Side-chain replacements in a minibinder against a tegu DUF4939 protein

Target, a DUF4939 domain-containing protein from Salvator merianae: MRGCPEHAAGDHHPPMTSQEKPTPKLLLLPEKFDGSRDQLPAFLAQAQLYMQLRPEDFPSDHVKVAFLIGHLTGPAAKWAMPYLLQPSPLLANLNGFMQAMRETWGDPVQAETANRQVR

Starting binder, 69 residues: PSRERLKDAAMEALELANRYADEPLDIDAFKAEVERKADELAERFSEEEVRRFREYMILIGEVAILPAQ

In silico complex, binder last:
């Protein structure tokens, strides 16, 4: 069942834009996270993608969490310091650490859902 | 207040790690700065606190500086 390419009337292929090439999209280090709540989902997604593209550099959750902390600045970096100084078991649990960030900086509705306010 | 001073020291070291990640410096230069800070902290903090500071700052520097190359 080969589809015949239909008559391409009205060639609406967009011309090459003068915007940035796709090269700088997600191949570089993530931008640092300073505690801006609207940026948290993008920060976490970019960091996870970066680590997935370089698996040999990220052999454990401990290294992955250290990478996240190394990309915090300002209020977010200050928030993370107690985890380093205890130390917290979240330093070896990437999903747990990311969840702690979501509970601190993320959508209040999502944080409430994750906590389940039940007696 | 010793907990607040340890937090301040960790912030200073993290700011150093962030700066080294933005510049083409090697990991040995960062480790030397961490050791210098650890020596300063040893005058005010226990050996265990200084050891934890050193271990965590070096790990963070390795993962933040190494990718920056």
């Amino acid at each position: 069942m080969r589809g015949c390419p239909e008559h391409a009337a009205g060639d609406h292929h967009p011309p090459m834009t003068s915007q940035e090439k796709p090269t700088p999209k997600l191949l570089l280090l993530p931008e640092k996270f300073d505690g801006s709540r609207d940026q948290l989902p993008a920060f976490l997604a970019q960091a996870q993608l970066y680590m997935q593209l370089r698996p040999e550099d990220f052999p454990s959750d401990h290294v992955k969490v250290a990478f996240l902390i190394g990309h915090l600045t300002g209020p977010a970096a200050k928030w993370a310091m107690p985890y380093l100084l205890q130390p917290s078991p979240l330093l070896a649990n990437l999903n747990g650490f990311m969840q702690a960030m979501r509970e601190t900086w993320g959508d209040p509705v999502q944080a409430e859902t994750a906590n389940r306010q039940v007696r | 207040p010793s907990r607040e001073r340890l937090k301040d020291a960790a912030m200073e070291a993290l700011e150093l790690a962030n700066r080294y990640a933005d510049e083409p410096l090697d990991i040995d230069a960062f480790k030397a700065e961490v050791e210098r800070k650890a020596d300063e902290l040893a005058e005010r903090f226990s050996e265990e606190e200084v050891r934890r500071f050193r271990e965590y700052m070096i790990l963070i520097g390795e993962v933040a500086i190494l990718p920056a190359q």

The site was a mostly helical, largely nonpolar surface. The binder's first helix lay against target A77, K78, M81 and L85 and reached K32 and L72. Its third helix ran from target P87, L84 and L91 past A66 and F67 to L29. All structures and binding outcomes here were predicted by computation, and none was measured. Replacement positions refer to the binder.

In round 1, with N to Q at position 18 and P to R at position 67, the binder was predicted to bind about as strongly as before. Binder Q18 kept the asparagine's contact with target K32 and hydrogen bond to the L72 backbone, and also reached the G70 backbone. Binder R67 traded the proline's packing on target L29 for a salt bridge with D57 and a backbone hydrogen bond to Y50, while binder V63 lost target A66. Gains and losses may have cancelled. The starting binder remained the best design so far.

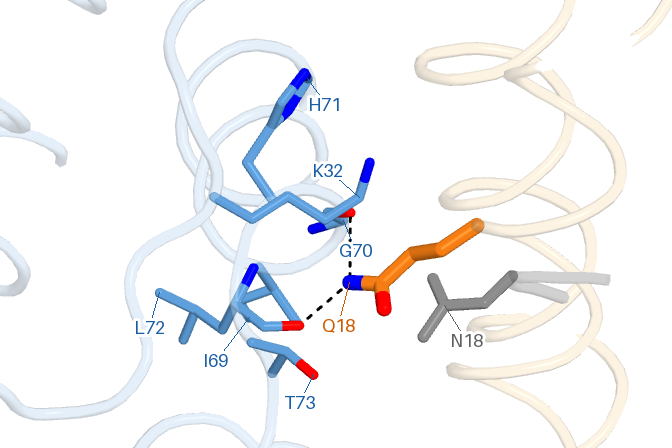
N to Q at position 18 near target K32, G70 and L72, with the old side chain gray, the new one orange and target residues blue. In every panel, a dashed line is a polar contact in that particular model; some don't hold up in repeat predictions, and the text doesn't count them.

Round 2 combined L to Y at position 6 with V to Y at position 63, which impaired predicted binding. Binder L6 had rested on target L85, and binder V63 on target A66 and F67. The variant could not be placed with confidence, so crowding by either tyrosine was only a guess. Both were dropped.

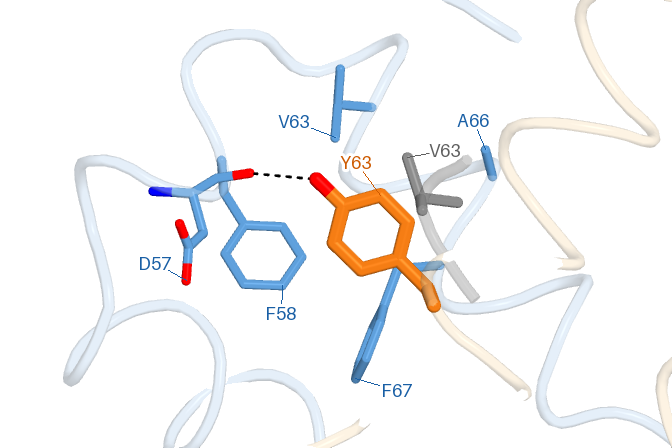
V to Y at position 63, beside target V63, A66 and F67.

In round 3, introducing N to Q at position 18 and Y to R at position 56 raised the predicted affinity greatly. Binder Y56 had simply packed against target L84 and L91. R56 kept that packing and hydrogen-bonded to the backbone of Y83, L84 and Q86. Arginine suits such a helix end, offering a nonpolar stem and a charged tip that can donate to exposed carbonyls. Binder R52 also gained a bond to the target L85 backbone, and Q18 again reached G70, although binder L14 lost target A77. Round 1 hinted that R56 mattered more, but neither replacement was tested alone. This became the best design so far.

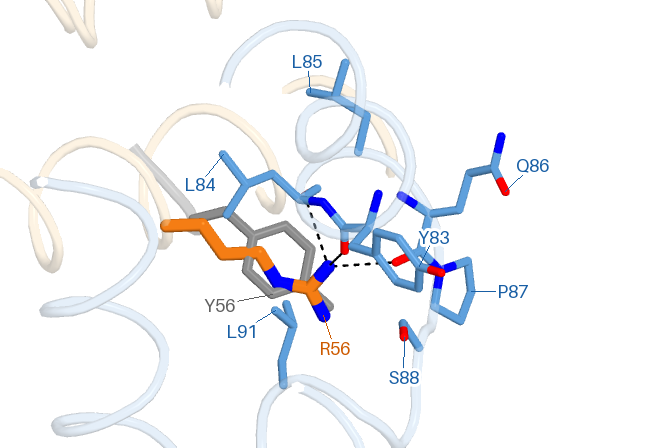
Y to R at position 56, with target Y83, L84, Q86 and L91.

The round 4 replacements, L to K at position 66 and A to G at position 68, reduced computed affinity. Binder L66 had touched target D57, but K66 made no lasting contact despite its complementary charge. Position 68 stayed clear of the target either way, though glycine may have loosened the helix end. Neither was kept.

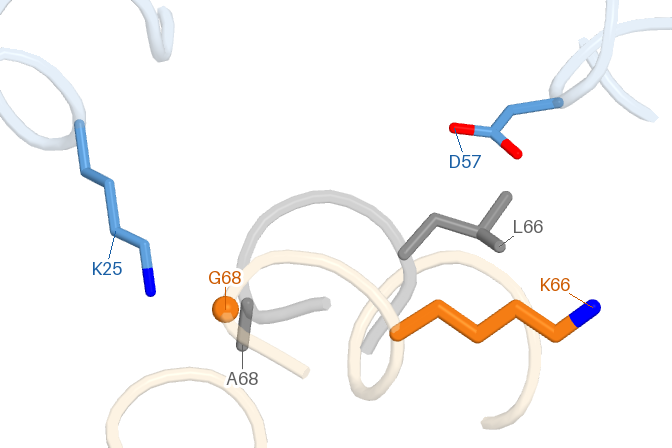
L to K at position 66 and A to G at position 68, with target K25 and D57.

When round 5 made R to T at position 56 and P to R at position 67, predicted binding went down sharply. Binder T56 touched only target L84, losing L91 and the arginine's backbone hydrogen bonds, and binder R52 lost its bond to target L85. Binder R67 kept the proline's contact with target Y50 but not L29. Since R67 had been tolerated in round 1, the short threonine was the likelier cause. The round 3 design stood.

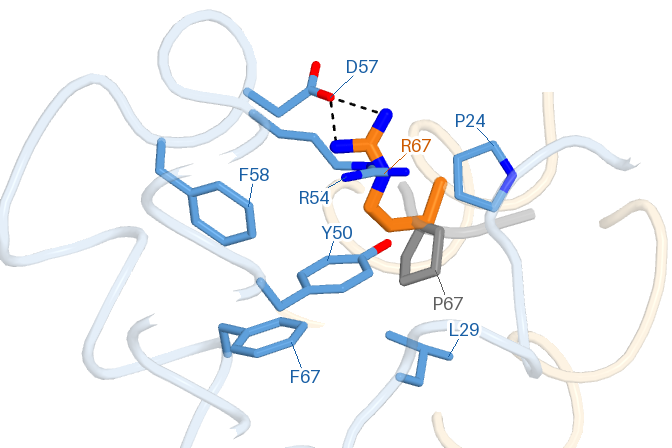
P to R at position 67, near target L29, Y50 and D57.

With R to V at position 52 and L to K at position 59, the round 6 binder was expected to bind far less strongly. Binder R52 had lain along target L85, Q86 and P87, making a backbone hydrogen bond that valine's side chain could not supply. Binder L59 had covered target A66, an unpromising neighbor for a charge. No reliable pose emerged to separate these explanations, and the pair was discarded.

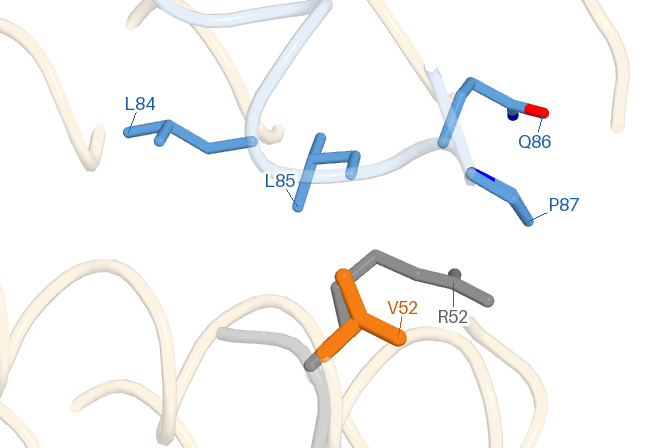
R to V at position 52, alongside target L85, Q86 and P87.

Round 7 tried K to R at position 7 and A to L at position 10, which badly impaired modelled binding. Both original residues had touched target L85. Binder R7 moved to target M81, and binder L10 spread across target M81, L84 and L85. These plausible contacts did not explain the loss, and neither replacement was retained.

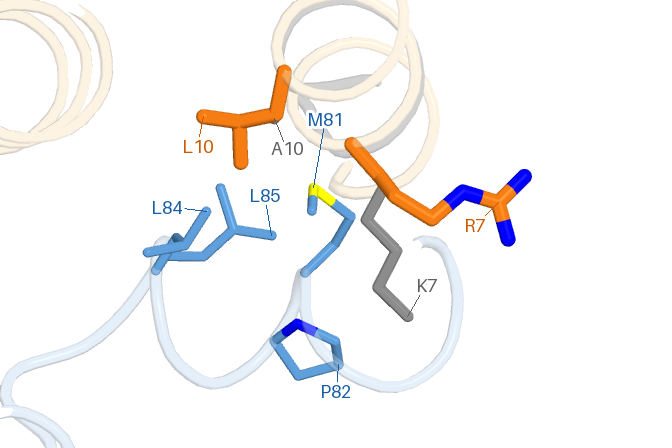
K to R at position 7 and A to L at position 10, facing target M81, L84 and L85.

Introducing L to S at position 14 alone, in round 8, lowered the predicted affinity greatly. Binder L14 had sat against target G70, whose lack of a side chain leaves room for a bulky partner. S14 only grazed target T73, G74 and A77, and the binder shifted. New contacts formed elsewhere, but binder A10 lost target L85 and binder M11 lost target A77 and M81. The leucine appeared to seat the whole first helix, and it stayed.

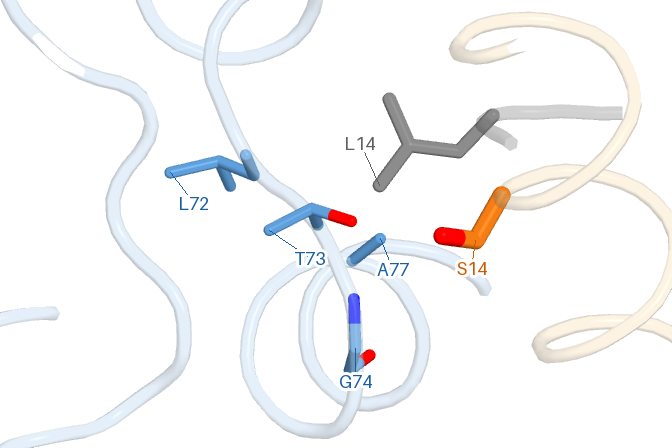
L to S at position 14 near target T73, G74 and A77, with the old binder laid onto the new pose.

The round 9 replacement, V to L at position 63, was about neutral for computed affinity. Leucine kept the valine's contacts with target A66 and F67 and added the target's own V63. Binder P67 gained a backbone hydrogen bond to target Y50 but lost L29, and binder I60 lost target I69. The patch seemed to accept either aliphatic residue, and valine was retained.

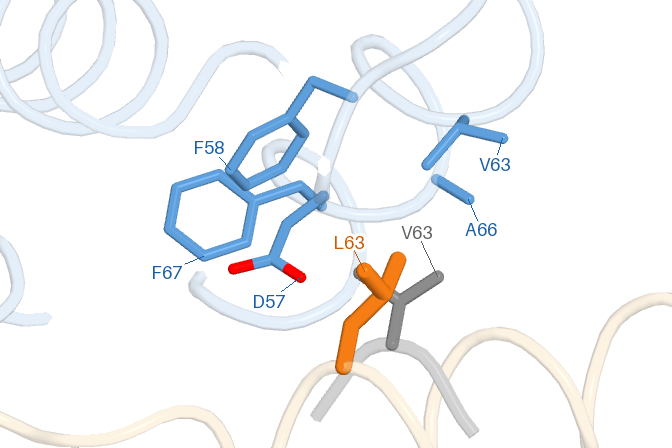
V to L at position 63, against target V63, A66 and F67.

When round 10 made Q to V at position 18 and Q to R at position 69, predicted binding fell steeply. Binder V18 barely reached target K32, L72 and T73, and had no amide to maintain the glutamine's bonds to the G70 and L72 backbone. Position 69 held no persistent contact before or after, which pointed to position 18 without proving it. Both were set aside.

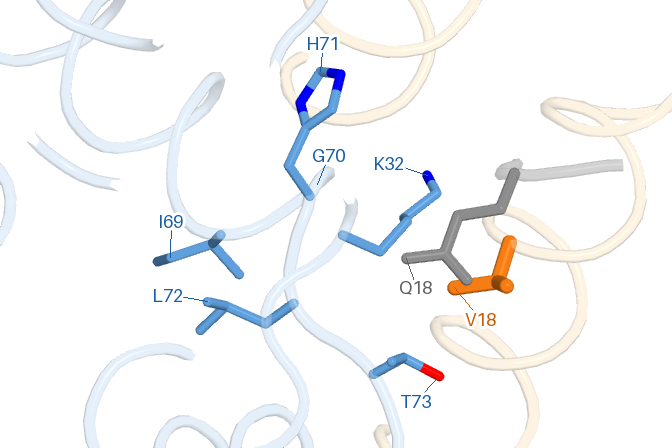
Q to V at position 18, near target K32, G70 and L72.

In round 11, with only L to K at position 6, the binder was predicted to bind far less strongly. Binder L6 had packed against target L85, and the lysine variant had no dependable placement. This spot probably needed a nonpolar partner, so leucine stayed.

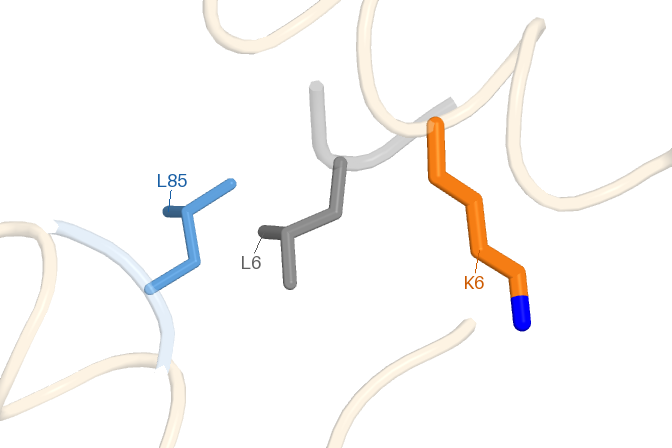
L to K at position 6 beside target L85, with the variant laid onto the earlier design's pose.

Round 12 paired A to I at position 68 with Q to P at position 69, which impaired predicted binding. Neither original residue had engaged the target steadily. Binder I68 merely brushed target Y50 and R54, and binder P69 brushed R54, while binder P67 lost target L29. The new tail may have disturbed more than it added, and it was dropped.

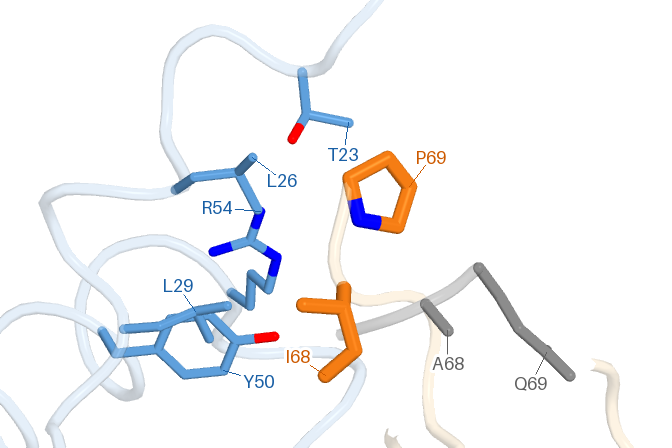
A to I at position 68 and Q to P at position 69 near target Y50 and R54, with the old binder laid onto the new pose.

In round 13, introducing L to K at position 6 and F to Y at position 53 lowered the expected affinity greatly. Binder L6 and F53 had both packed on target L85, and the variant's position was left uncertain. K6 alone had done similar damage in round 11, so the tyrosine could not be judged. Neither went forward.

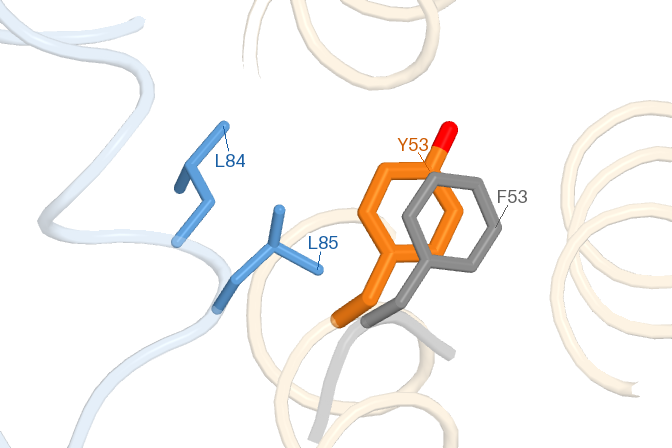
F to Y at position 53, next to target L84 and L85.

The round 14 replacements, M to Q at position 11 and P to Y at position 67, severely reduced computed affinity. Binder M11 had spanned target A77, K78 and M81, and binder P67 had touched target L29 and Y50. Glutamine's polarity or tyrosine's bulk could have been responsible, but there was no trustworthy pose to inspect. The round 3 design remained the best design so far.

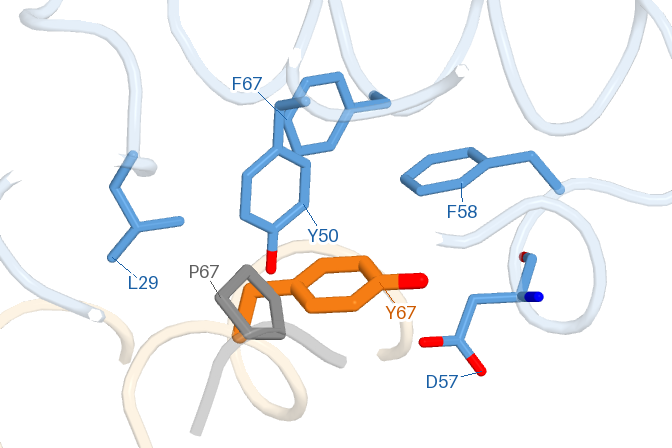
P to Y at position 67, among target L29, Y50 and F67.

When round 15 made P to A at position 67, predicted binding went up. The proline's packing on target L29 and Y50 gave way to a backbone hydrogen bond to Y50, and binder L66 let go of target D57. That bond had also appeared in rounds 1 and 9 without a gain, so it was probably not the whole explanation. Alanine may have let the helix end settle more comfortably. This became the best design so far.

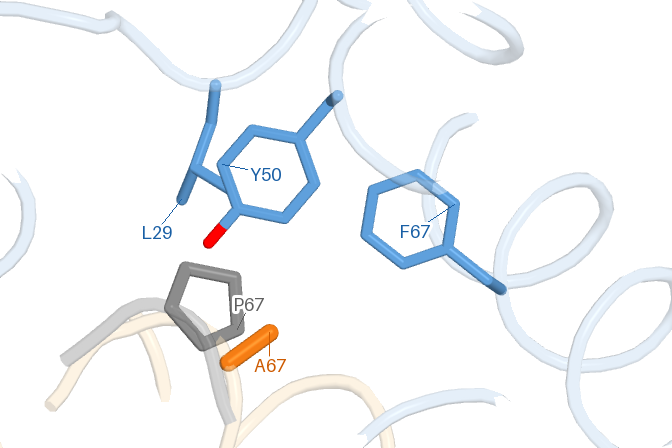
P to A at position 67, with target L29, Y50 and F67.

With K to E at position 7 and A to M at position 10, the round 16 binder was predicted to bind more strongly. Both positions kept their contact with target L85, while E7 added target M81 and M10 added target L84. Binder A67 also packed against target Y50. Flexible methionine may have fitted better than the branched leucine of round 7, or negative charge may have suited the vicinity of target K78, though no salt bridge appeared. The pair was carried forward together as the best design so far.

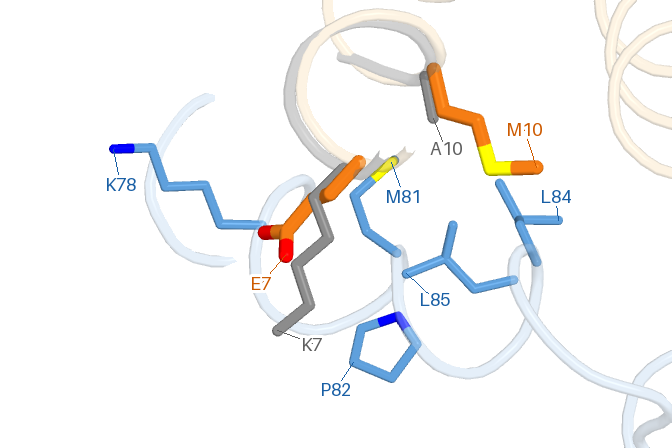
K to E at position 7 and A to M at position 10, near target K78, M81, L84 and L85.

Round 17 tested D to N at position 22 and A to V at position 67, which impaired modelled binding. Binder D22 had formed a salt bridge with target K32, which neutral N22 hardly touched. Binder V67 kept the alanine's packing on target Y50 and F67 but lost the backbone hydrogen bond to Y50. Either loss could have mattered, and neither replacement was kept.

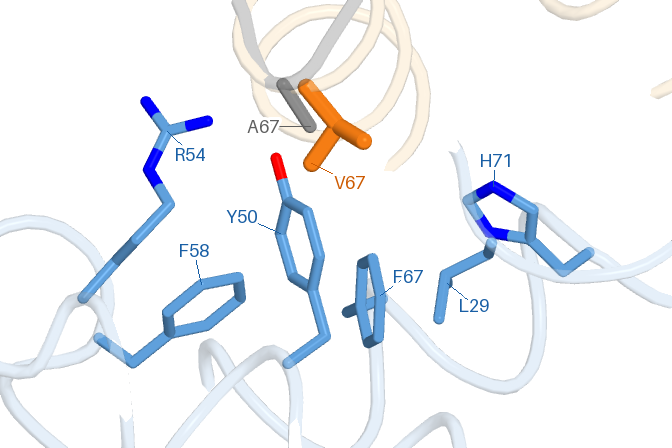
A to V at position 67, beside target Y50 and F67.

The best design overall came from round 16 and carried E7, M10, Q18, R56 and A67. It was predicted to bind far better than the starting binder, with a confidently modelled interface.

Final binder: PSRERLEDAMMEALELAQRYADEPLDIDAFKAEVERKADELAERFSEEEVRRFRERMILIGEVAILAAQ

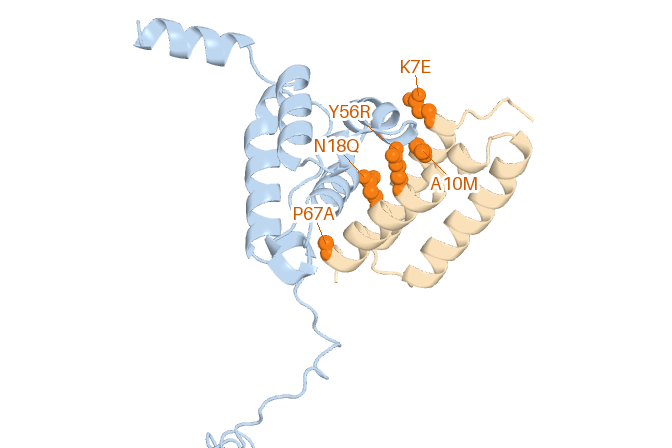
The final complex, with the target pale blue, the binder pale orange and side chains that differ from the start shown as orange spheres.

The predictions favored a nonpolar core edged by polar side chains that reached the target's backbone. On the first helix, they favored leucine at binder position 6 against target L85 and at position 14 against target G70, the clearest evidence coming from single replacements. Binder M11 covered target A77, K78 and M81, and E7 with M10 worked as a pair around target M81, L84 and L85. On the third helix, binder L59, I60 and either valine or leucine at 63 covered the target surface around A66 and F67.

At the edges, mostly on the evidence of paired replacements, the predictions favored arginines at binder positions 52 and 56 for the target backbone from Y83 to Q86, glutamine at 18 for the target G70 and L72 backbone, and aspartate at 22 opposite target K32. Alanine was preferred to proline at 67, beside target Y50. The predictions argued against lysine at 6, serine at 14, and short side chains unable to make the hydrogen bonds at 18, 52 and 56. The changes tried at positions 66, 68 and 69 brought no predicted benefit, and added contacts alone did not reliably signal a better design.